Mutations in a minibinder against Arabidopsis AIG2-like protein D

Target, Arabidopsis thaliana AIG2-like protein D (possibly one domain of it): MSGTVTMHSVFVYGSLMADDVVRLLLNRIPQTASATLPDFHRFSIKGRVYPAIIPAKSDKVSGKVLFGITDDELNVLDEFEDVEYERENVQVLLTDSSDEKLQTKTYVWAKKDDPDLYGTWDFEEWKQLHMEGFLKMTKEFAEELNLPKSEI

Starting 70-residue minibinder: MMNKEEIEEKFIEEAAKIEPASEEKLEELAKSFWLWTKFKRWKKGGSLEVDEDQFDYYYRRYLKYLRRRR

The two are predicted to dock like this:
């Protein structure tokens, strides 16, 4: 028996802010809260439709925290984010809770001096221009996640 | 450059060398490998066709992924 299971929280700032993406990956929508991550900047990435964050003094990133993420669900998110990101522990401010501090996990771009990072990524623009196509491809990836587990 | 069918066929060949499994199971894993690889390449704006080095790169990563799914 797993006994007491460690439940994670994850701050998300890109496509995972869309409930439909999360539902495809996890087969549920976790509890969430609006949050900001101080001292980071959210970049666009050349050739991609999703964003990256890198430390940036005096800047901040708006997003939300996903609560109650299991180890298995965290593995799914790791696979979705792949090797372009590193999962790190950060402190966010819960904007609907008087900026209460929360230690949480997030996905930070792995290549810190990447010349492909530029500008500022915008979630509303992504929803208008890219979300439909992104959901179609994510649905195909999610079909792989739902294939029967191999005992081998 | 390998297309979908060639990727699945090569996966079956390579996976059969390291694990005894039914043909049906290997075909299921090949489909899984294709979907997994397709998504990762699509996200980066890359071609869905791969060369031999790219196949090896994703194949080795996919095997690690399978072990974590347990």
């Amino acid at each position: 028996m797993s006994g007491t299971v460690t439940m994670h929280s994850v701050f998300v700032y890109g496509s995972l802010m869309a409930d439909d993406v999360v539902r495809l990956l996890l087969n549920r929508i976790p509890q969430t809260a609006s949050a900001t991550l101080p001292d980071f900047h959210r970049f666009s990435i050349k050739g991609r439709v999703y964003p990256a964050i890198i430390p940036a003094k005096s800047d901040k990133v708006s997003g939300k925290v996903l609560f109650g993420i299991t180890d298995d669900e965290l593995n799914v998110l790791d696979e979705f984010e792949d090797v372009e990101y590193e999962r790190e522990n950060v402190q966010v401010l819960l904007t609907d809770s008087s900026d209460e501090k929360l230690q949480t996990k997030t996905y930070v771009w792995a290549k810190k001096d990447d010349p492909d990072l530029y500008g500022t990524w915008d979630f509303e623009e992504w929803k208008q221009l890219h979300m439909e196509g992104f959901l179609k491809m994510t649905k195909e990836f999610a079909e792989e996640l739902n294939l029967p587990k191999s005992e081998i | 450059m390998m297309n979908k069918e060639e990727i699945e066929e090569k996966f079956i060949e390579e996976a059969a060398k390291i694990e005894p499994a039914s043909e049906e199971k290997l075909e299921e894993l090949a489909k899984s490998f294709w979907l997994w690889t397709k998504f990762k390449r699509w996200k980066k704006g890359g071609s869905l066709e791969v060369d031999e080095d790219q196949f090896d790169y994703y194949y080795r990563r996919y095997l690690k992924y399978l072990r974590r799914r347990r």

The target site combines a hydrophobic patch (F80, F134, M137, F141) with acidic residues (E79, D82, E84, E140, E144). Binder helix 2 covers the patch, while helix 3 reaches several of the acids and the target's C-terminal tail. Below, mutations are always in the binder, and the residues they contact are the target's. All structures and effects here are predicted, and none is measured.

The first mutant combines W36R, F39M and G45S. W36 touches target E79 and E144, F39 sits against F80, M137 and F141, and G45 grazes target G47. Introducing these mutations sharply lowers predicted affinity. No reliable bound structure emerges, possibly because two aromatic rings leave the interface together. The starting design stays the baseline.

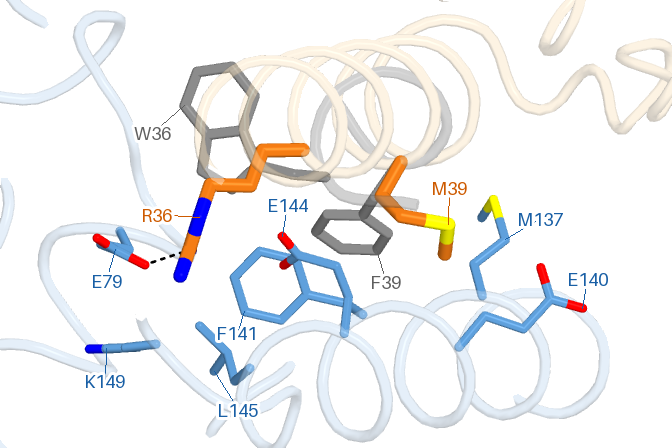
W36R and F39M near target E79, M137, F141 and E144, with old side chains gray, new ones orange and target residues blue. Only one of the repeated predictions is pictured each time, with dashes for its possible hydrogen bonds; only those that persist from model to model count as bonds in the text.

K40R replaces a helix 2 lysine that forms salt bridges with target E79 and D82 and a hydrogen bond to the E79 backbone. With this change, affinity is expected to increase. Arginine keeps the same partners, and its broad guanidinium group may span the two acids more comfortably. Elsewhere, binder K31 gains a salt bridge to E143, and W36 lets go of E79. K40R joins the baseline.

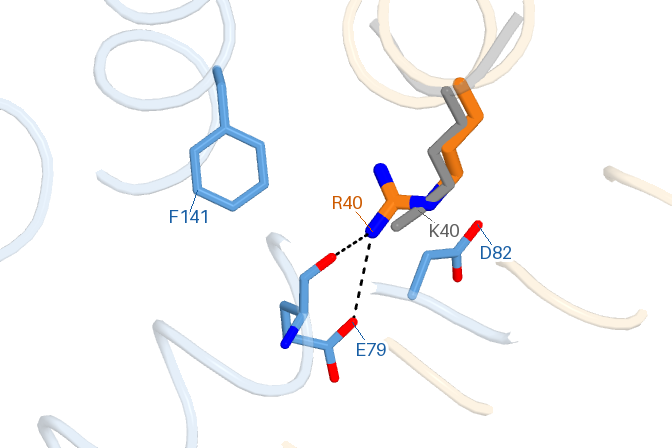
K40R beside target E79, D82 and F141.

R69K changes a helix 3 arginine resting on target L145. Compared with the baseline, it is predicted to reduce affinity. The lysine only brushes L145 and K149, and binder K31 loses its salt bridge. Looser packing may explain the drop, and the mutation is set aside.

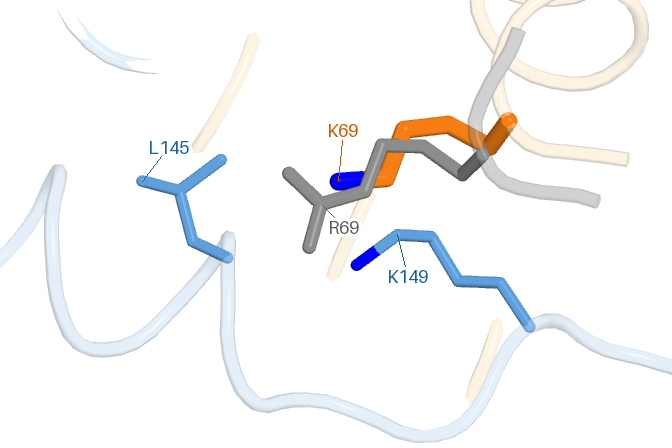
R69K beside target L145 and K149.

S32G, W36H and K44R all lie in helix 2. S32 hydrogen-bonds to target E144 and touches L147, W36 leans on E144, and K44 lies against target R48 and E84. With these three, modelled association seems to hold, and the baseline stays. G32 loses the hydrogen bond, H36 touches F141 and E144, and R44 pairs with D82 and E84 despite the nearby positive charge of target R48. Gains and losses may cancel.

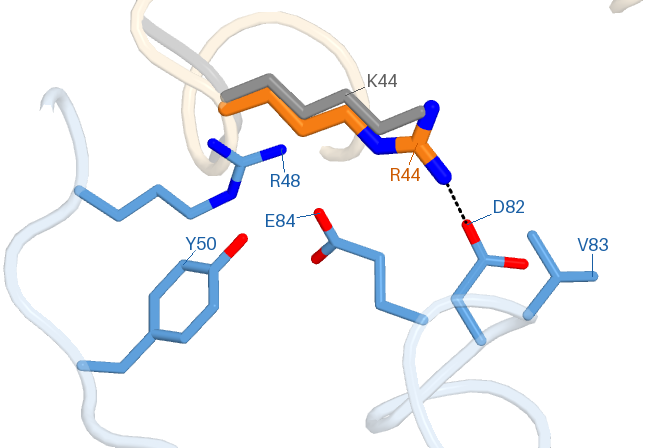
K44R among target R48, D82 and E84.

Next is S32G alone, at the serine that bonds to target E144. Introducing it decreases predicted affinity, and it is not kept. Glycine scarcely reaches E144 or L147, and it also tends to destabilize helices. The result suggests that W36H, K44R or both compensate for it in the previous mutant.

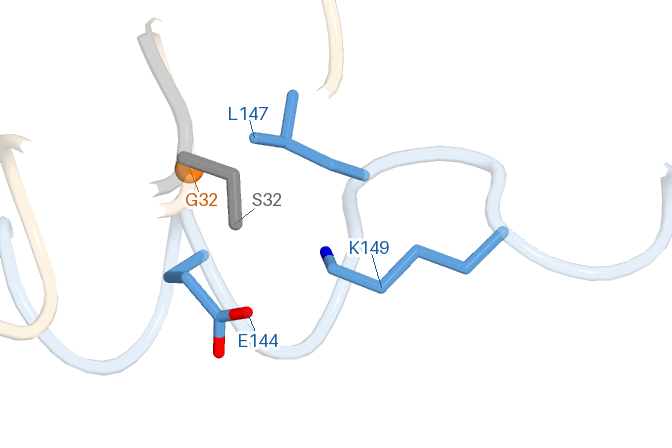
S32G near target E144, L147 and K149.

L35I, K44R and R69K come together. L35 touches target E143 and E144, K44 touches target R48 and E84, and R69 touches L145. Predicted affinity stays about level, so the baseline stands. I35 shifts to E140 and E144, R44 again makes two salt bridges, and K69 hydrogen-bonds to the L145 backbone. The cost of R69K alone appears to be absorbed in this company.

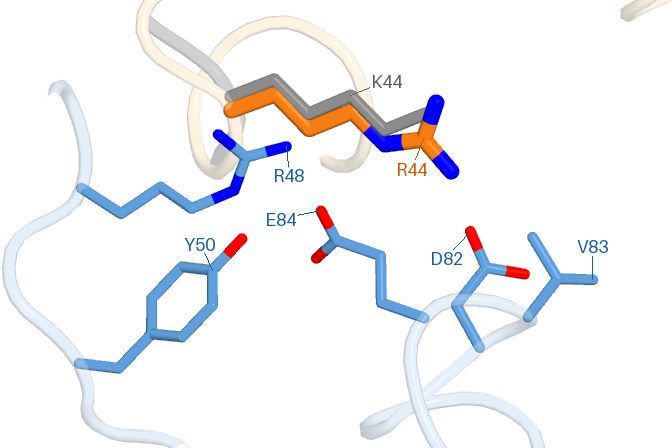
K44R with target R48, Y50, D82 and E84.

The following mutant repeats L35I, K44R and R69K and adds G46Q, at a loop glycine with no lasting target contact. Against the baseline, it is predicted to enhance affinity slightly. I35 and R44 behave as before, and K69 again bonds to L145. G46Q is the only difference from the previous mutant, yet Q46 finds no stable partner, so its contacts do not explain the gain. All four mutations enter the baseline.

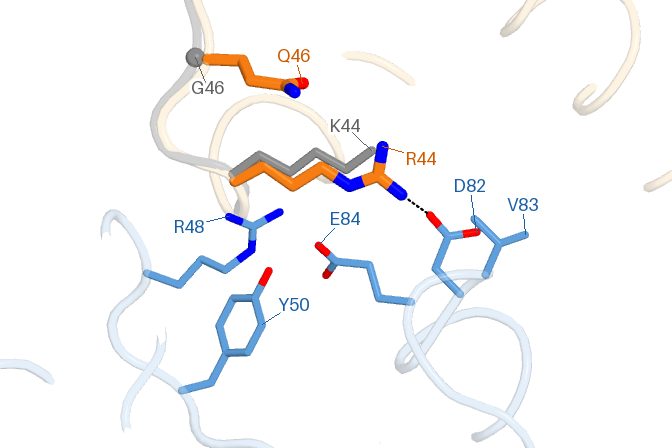
K44R and G46Q with target R48, D82 and E84.

S32K, K38S, F39A and K43Y run along helix 2. S32 bonds to target E144, K38 pairs with E140, F39 covers the hydrophobic patch, and K43 touches target Y50 and the F80 backbone. With this set, modelled association seems to deteriorate severely, and the set is dropped. The binder has no dependable placement. Losing the F39 ring is a plausible cause, though it is not isolated.

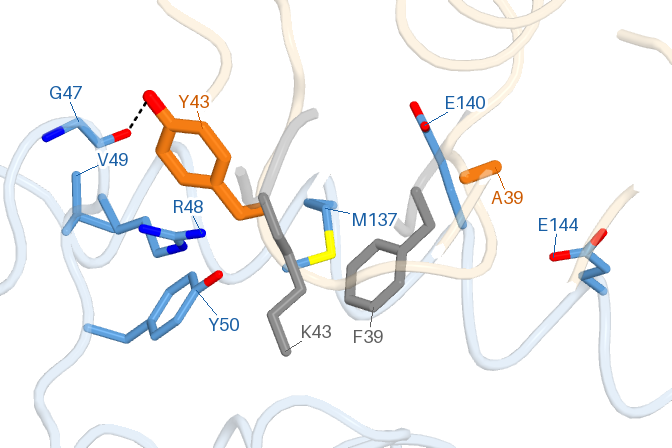
K43Y and F39A with target R48, Y50, M137 and E140.

In E28Y, K69N and R70M, the old E28 has no regular partner, while K69 and R70 bond to the backbone of target L145 and I152, respectively. Introducing the three lowers predicted affinity slightly, leaving the baseline as it is. Y28 reaches P148, and N69 and M70 both move to S150. These new tail contacts may nearly replace the old ones.

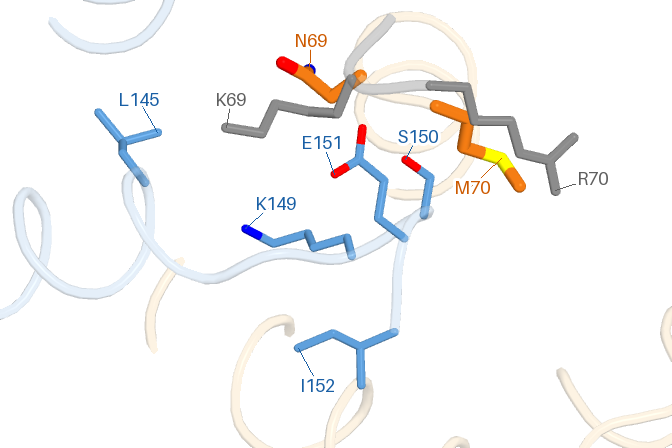
R70M and K69N near target L145, S150 and I152.

I35K, R68S and K69F alter residues that respectively touch target E140 and E144, pair with E79, and bond to L145. Affinity is expected to fall steeply, and none is kept. K35 forms a salt bridge with E144 and F69 touches N146, but S68 only grazes N75. The new ion pair apparently cannot make up for the lost E79 bridge and backbone bond.

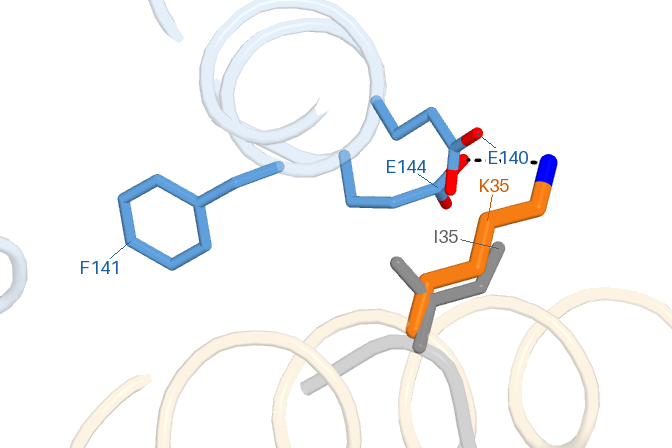
I35K beside target E140, F141 and E144.

L29Y, S32Y, L63Y and Y65N come next. L29 touches target I152, L63 grazes it, S32 bonds to E144, and Y65 rests on E79 and L145. Relative to the baseline, the set is predicted to reduce affinity greatly and is discarded. The new tyrosines all reach the tail and N65 bonds to E79, but binder I35, F39 and R40 each lose a contact. Added bulk may displace helix 2, and the Y65 ring may be missed.

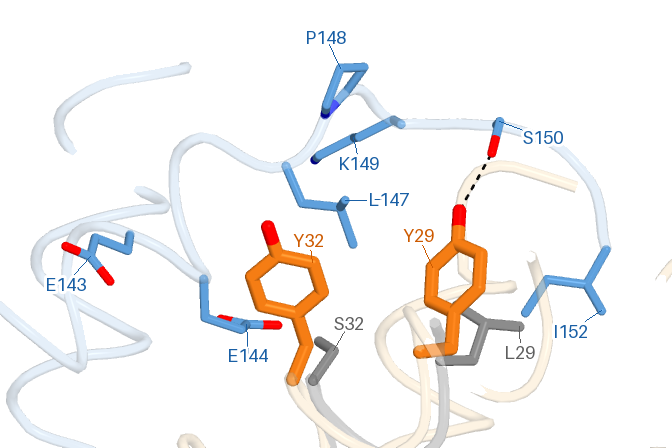
L29Y and S32Y near target E144, L147, S150 and I152.

Another mutant carries A15F, S32G, R40Y and R68K. A15 grazes target I152, S32 bonds to E144, and both arginines pair with E79, R40 also with D82. Here modelled association seems to weaken, so the baseline holds. F15 settles on I152 and Y40 hydrogen-bonds to E79, but K68 has no steady partner and G32 hardly meets E144. The missing salt bridges probably contribute.

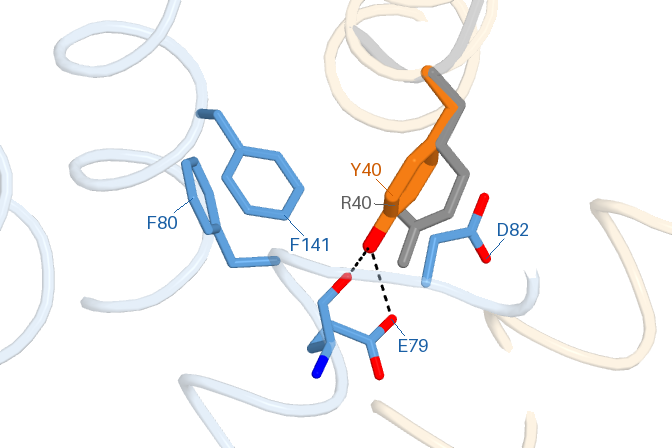
R40Y beside target E79, D82 and F141.

F11W, E19W and I35R change two residues that skim target I152 and one lying on E140 and E144. Introducing them greatly decreases predicted affinity, and they are dropped. W11 makes no lasting contact, W19 touches S150 and I152, and R35 pairs with E144. Like K35, it gives up E140, hinting that compact hydrophobic packing suits this position better than charge.

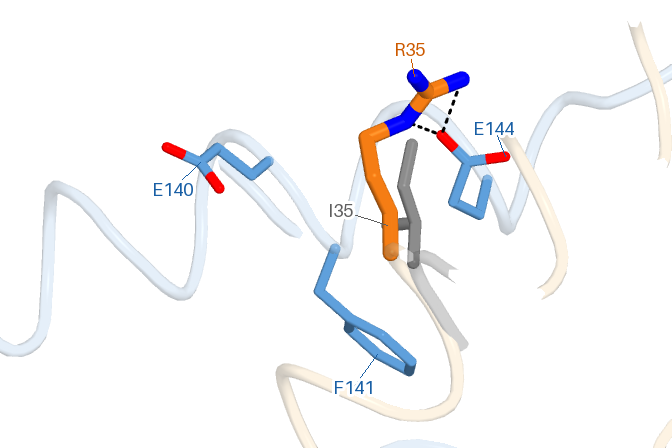
I35R beside target E140, F141 and E144.

A15M, F39I, R44Y and R70H are tried together. A15 and R70 meet target I152, F39 covers the patch, and R44 pairs with D82 and E84. A large drop in affinity is expected, and the baseline is unchanged. The complex is too uncertain to assign contacts. Isoleucine may underfill the patch, and tyrosine cannot replace the charge of R44.

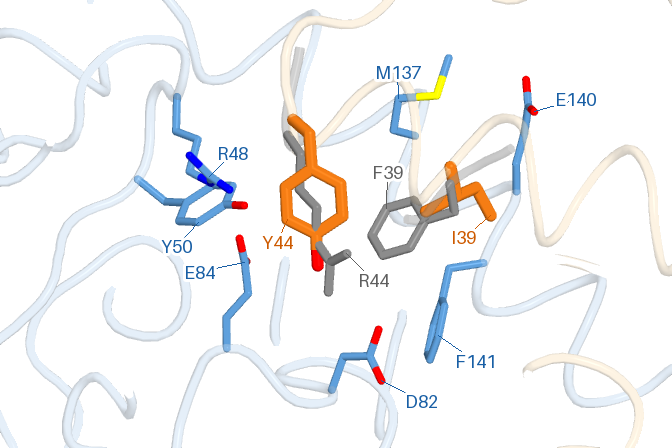
R44Y and F39I with target D82, E84, M137 and F141.

E28L, K38Y and R40M replace the unengaged E28 and two basic residues, K38 paired with target E140 and R40 with E79 and D82. Compared with the baseline, they are predicted to reduce affinity sharply and are not retained. No convincing binding mode appears, perhaps because salt bridges disappear on both sides of the patch.

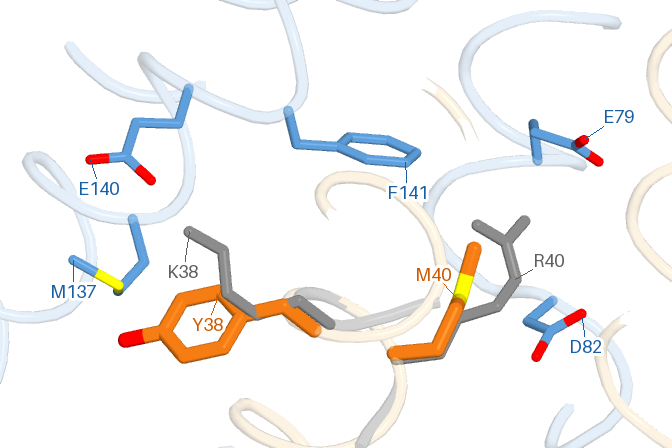
R40M and K38Y with target E79, D82, M137 and E140.

In K43W, R44N, K69M and R70N, the old K43 touches target Y50 and F80, R44 pairs with D82 and E84, and K69 and R70 bond to L145 and I152. With these mutations, modelled association seems to deteriorate badly, and the baseline stays. The binder's position is uncertain. Removing four positive charges probably suits this acidic site poorly.

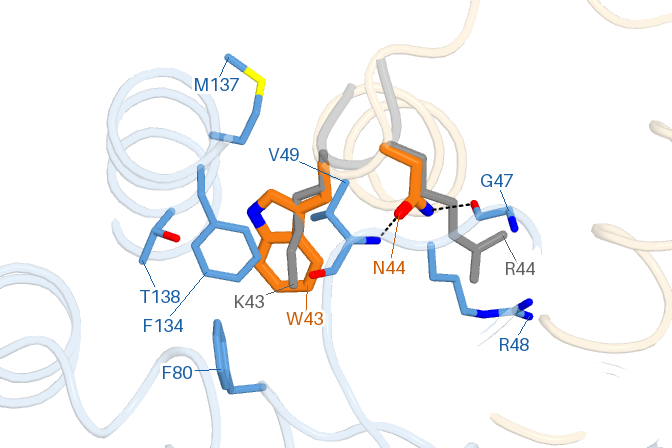
R44N and K43W, with the old binder laid onto the new pose, near target R48, F80, F134 and M137.

S32G, R40Y and R67E affect the serine bonded to target E144, the arginine between E79 and D82, and a helix 3 arginine with no regular partner. Introducing them decreases predicted affinity, and they are set aside. Y40 keeps the backbone bond and packs well but forms no salt bridges, G32 loses its hydrogen bond, and E67 stays unengaged. Lost charge pairing is again a likely factor.

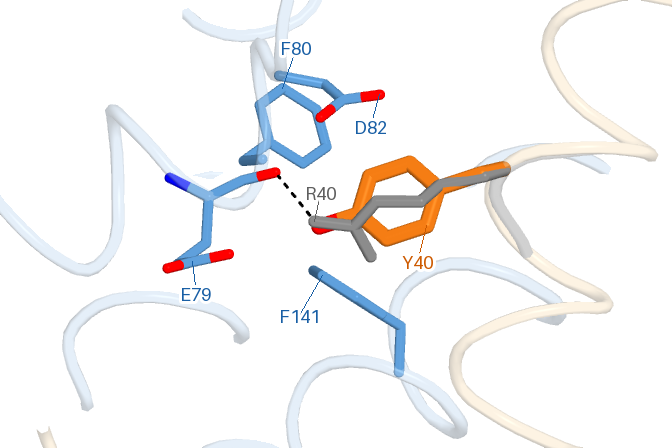
R40Y among target E79, F80, D82 and F141.

E28N, S32K, R40F and R70Y change the free E28 and three residues that hydrogen-bond to target E144, E79 and I152, respectively. Affinity is expected to decrease greatly, and none is carried forward. N28 remains free, K32 lies on E144, Y70 on L147, and F40 on E79, F80, D82 and F141. Packing alone seems a poor substitute for the polar bonds.

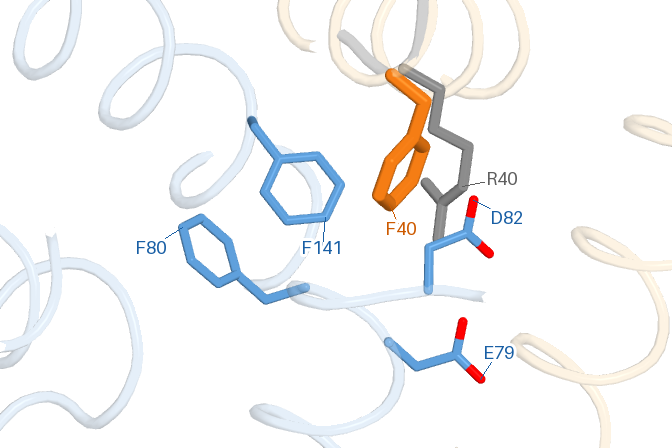
R40F among target E79, F80, D82 and F141.

A21L, S32G and W36H form the next mutant. Loop residue A21 has no stable contact, S32 bonds to target E144, and W36 now only skims E79 and F141. Compared with the baseline, the set is predicted to enhance affinity, and all three are kept. L21 reaches I152 and H36 fits against F141 and E144, while G32 hardly touches E144. Since S32G alone is unfavorable on an earlier baseline, the gain plausibly comes from the smaller ring, the new leucine contact or both.

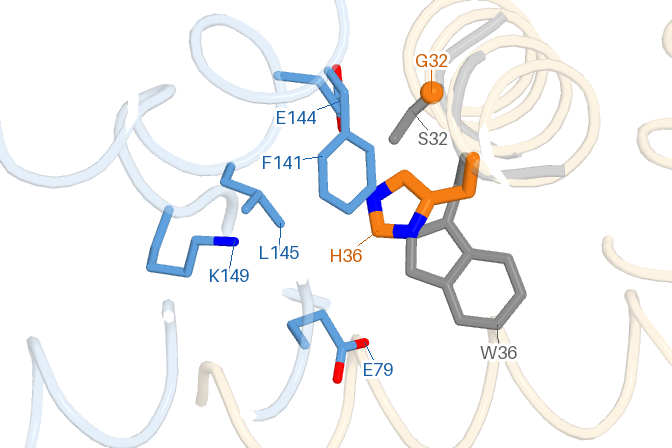
W36H and S32G near target E79, F141 and E144.

The best design overall carries A21L, S32G, L35I, W36H, K40R, K44R, G46Q and R69K. Its interface is modelled with confidence, and it is predicted to bind far better than the starting design.

Final sequence: MMNKEEIEEKFIEEAAKIEPLSEEKLEELAKGFWIHTKFRRWKRGQSLEVDEDQFDYYYRRYLKYLRRKR

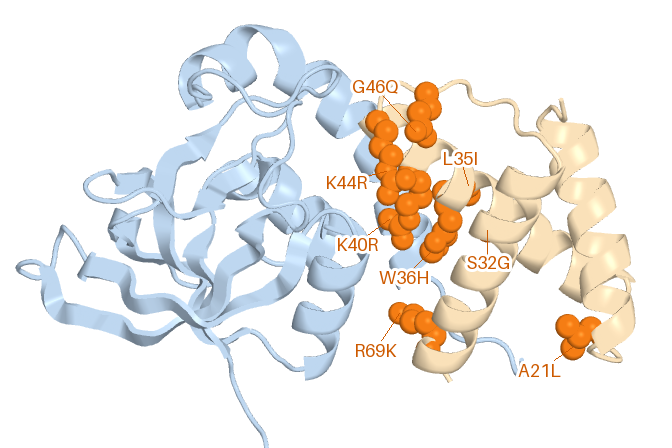
The final complex, with the target pale blue, the binder pale orange and side chains that differ from the start as orange spheres.

The predictions favor a binder with an aromatic center flanked by positive charge. Binder F39 and W42 cover the hydrophobic patch, though W42 is never varied. Around them, binder K38 pairs with target E140, R40 with E79 and D82, R44 with D82 and E84, R61 with D82, and R68 with E79, while K43 holds target Y50 and the F80 backbone. Arginine at position 40 has the most direct support, since it helps as a single mutation. In combination, the predictions also favor modest side chains at binder positions 35 and 36 against target E144, leucine at 21 against I152, and keeping binder Y65.

They disfavor mutants that replace F39, remove the charge at 40 or neighboring basic positions, put a positive charge at 35, or put a large residue at 32, although each of these lessons comes from several mutations made together. Extra aromatic contacts with the target's tail do not appear to repay losses at the patch and its acidic rim.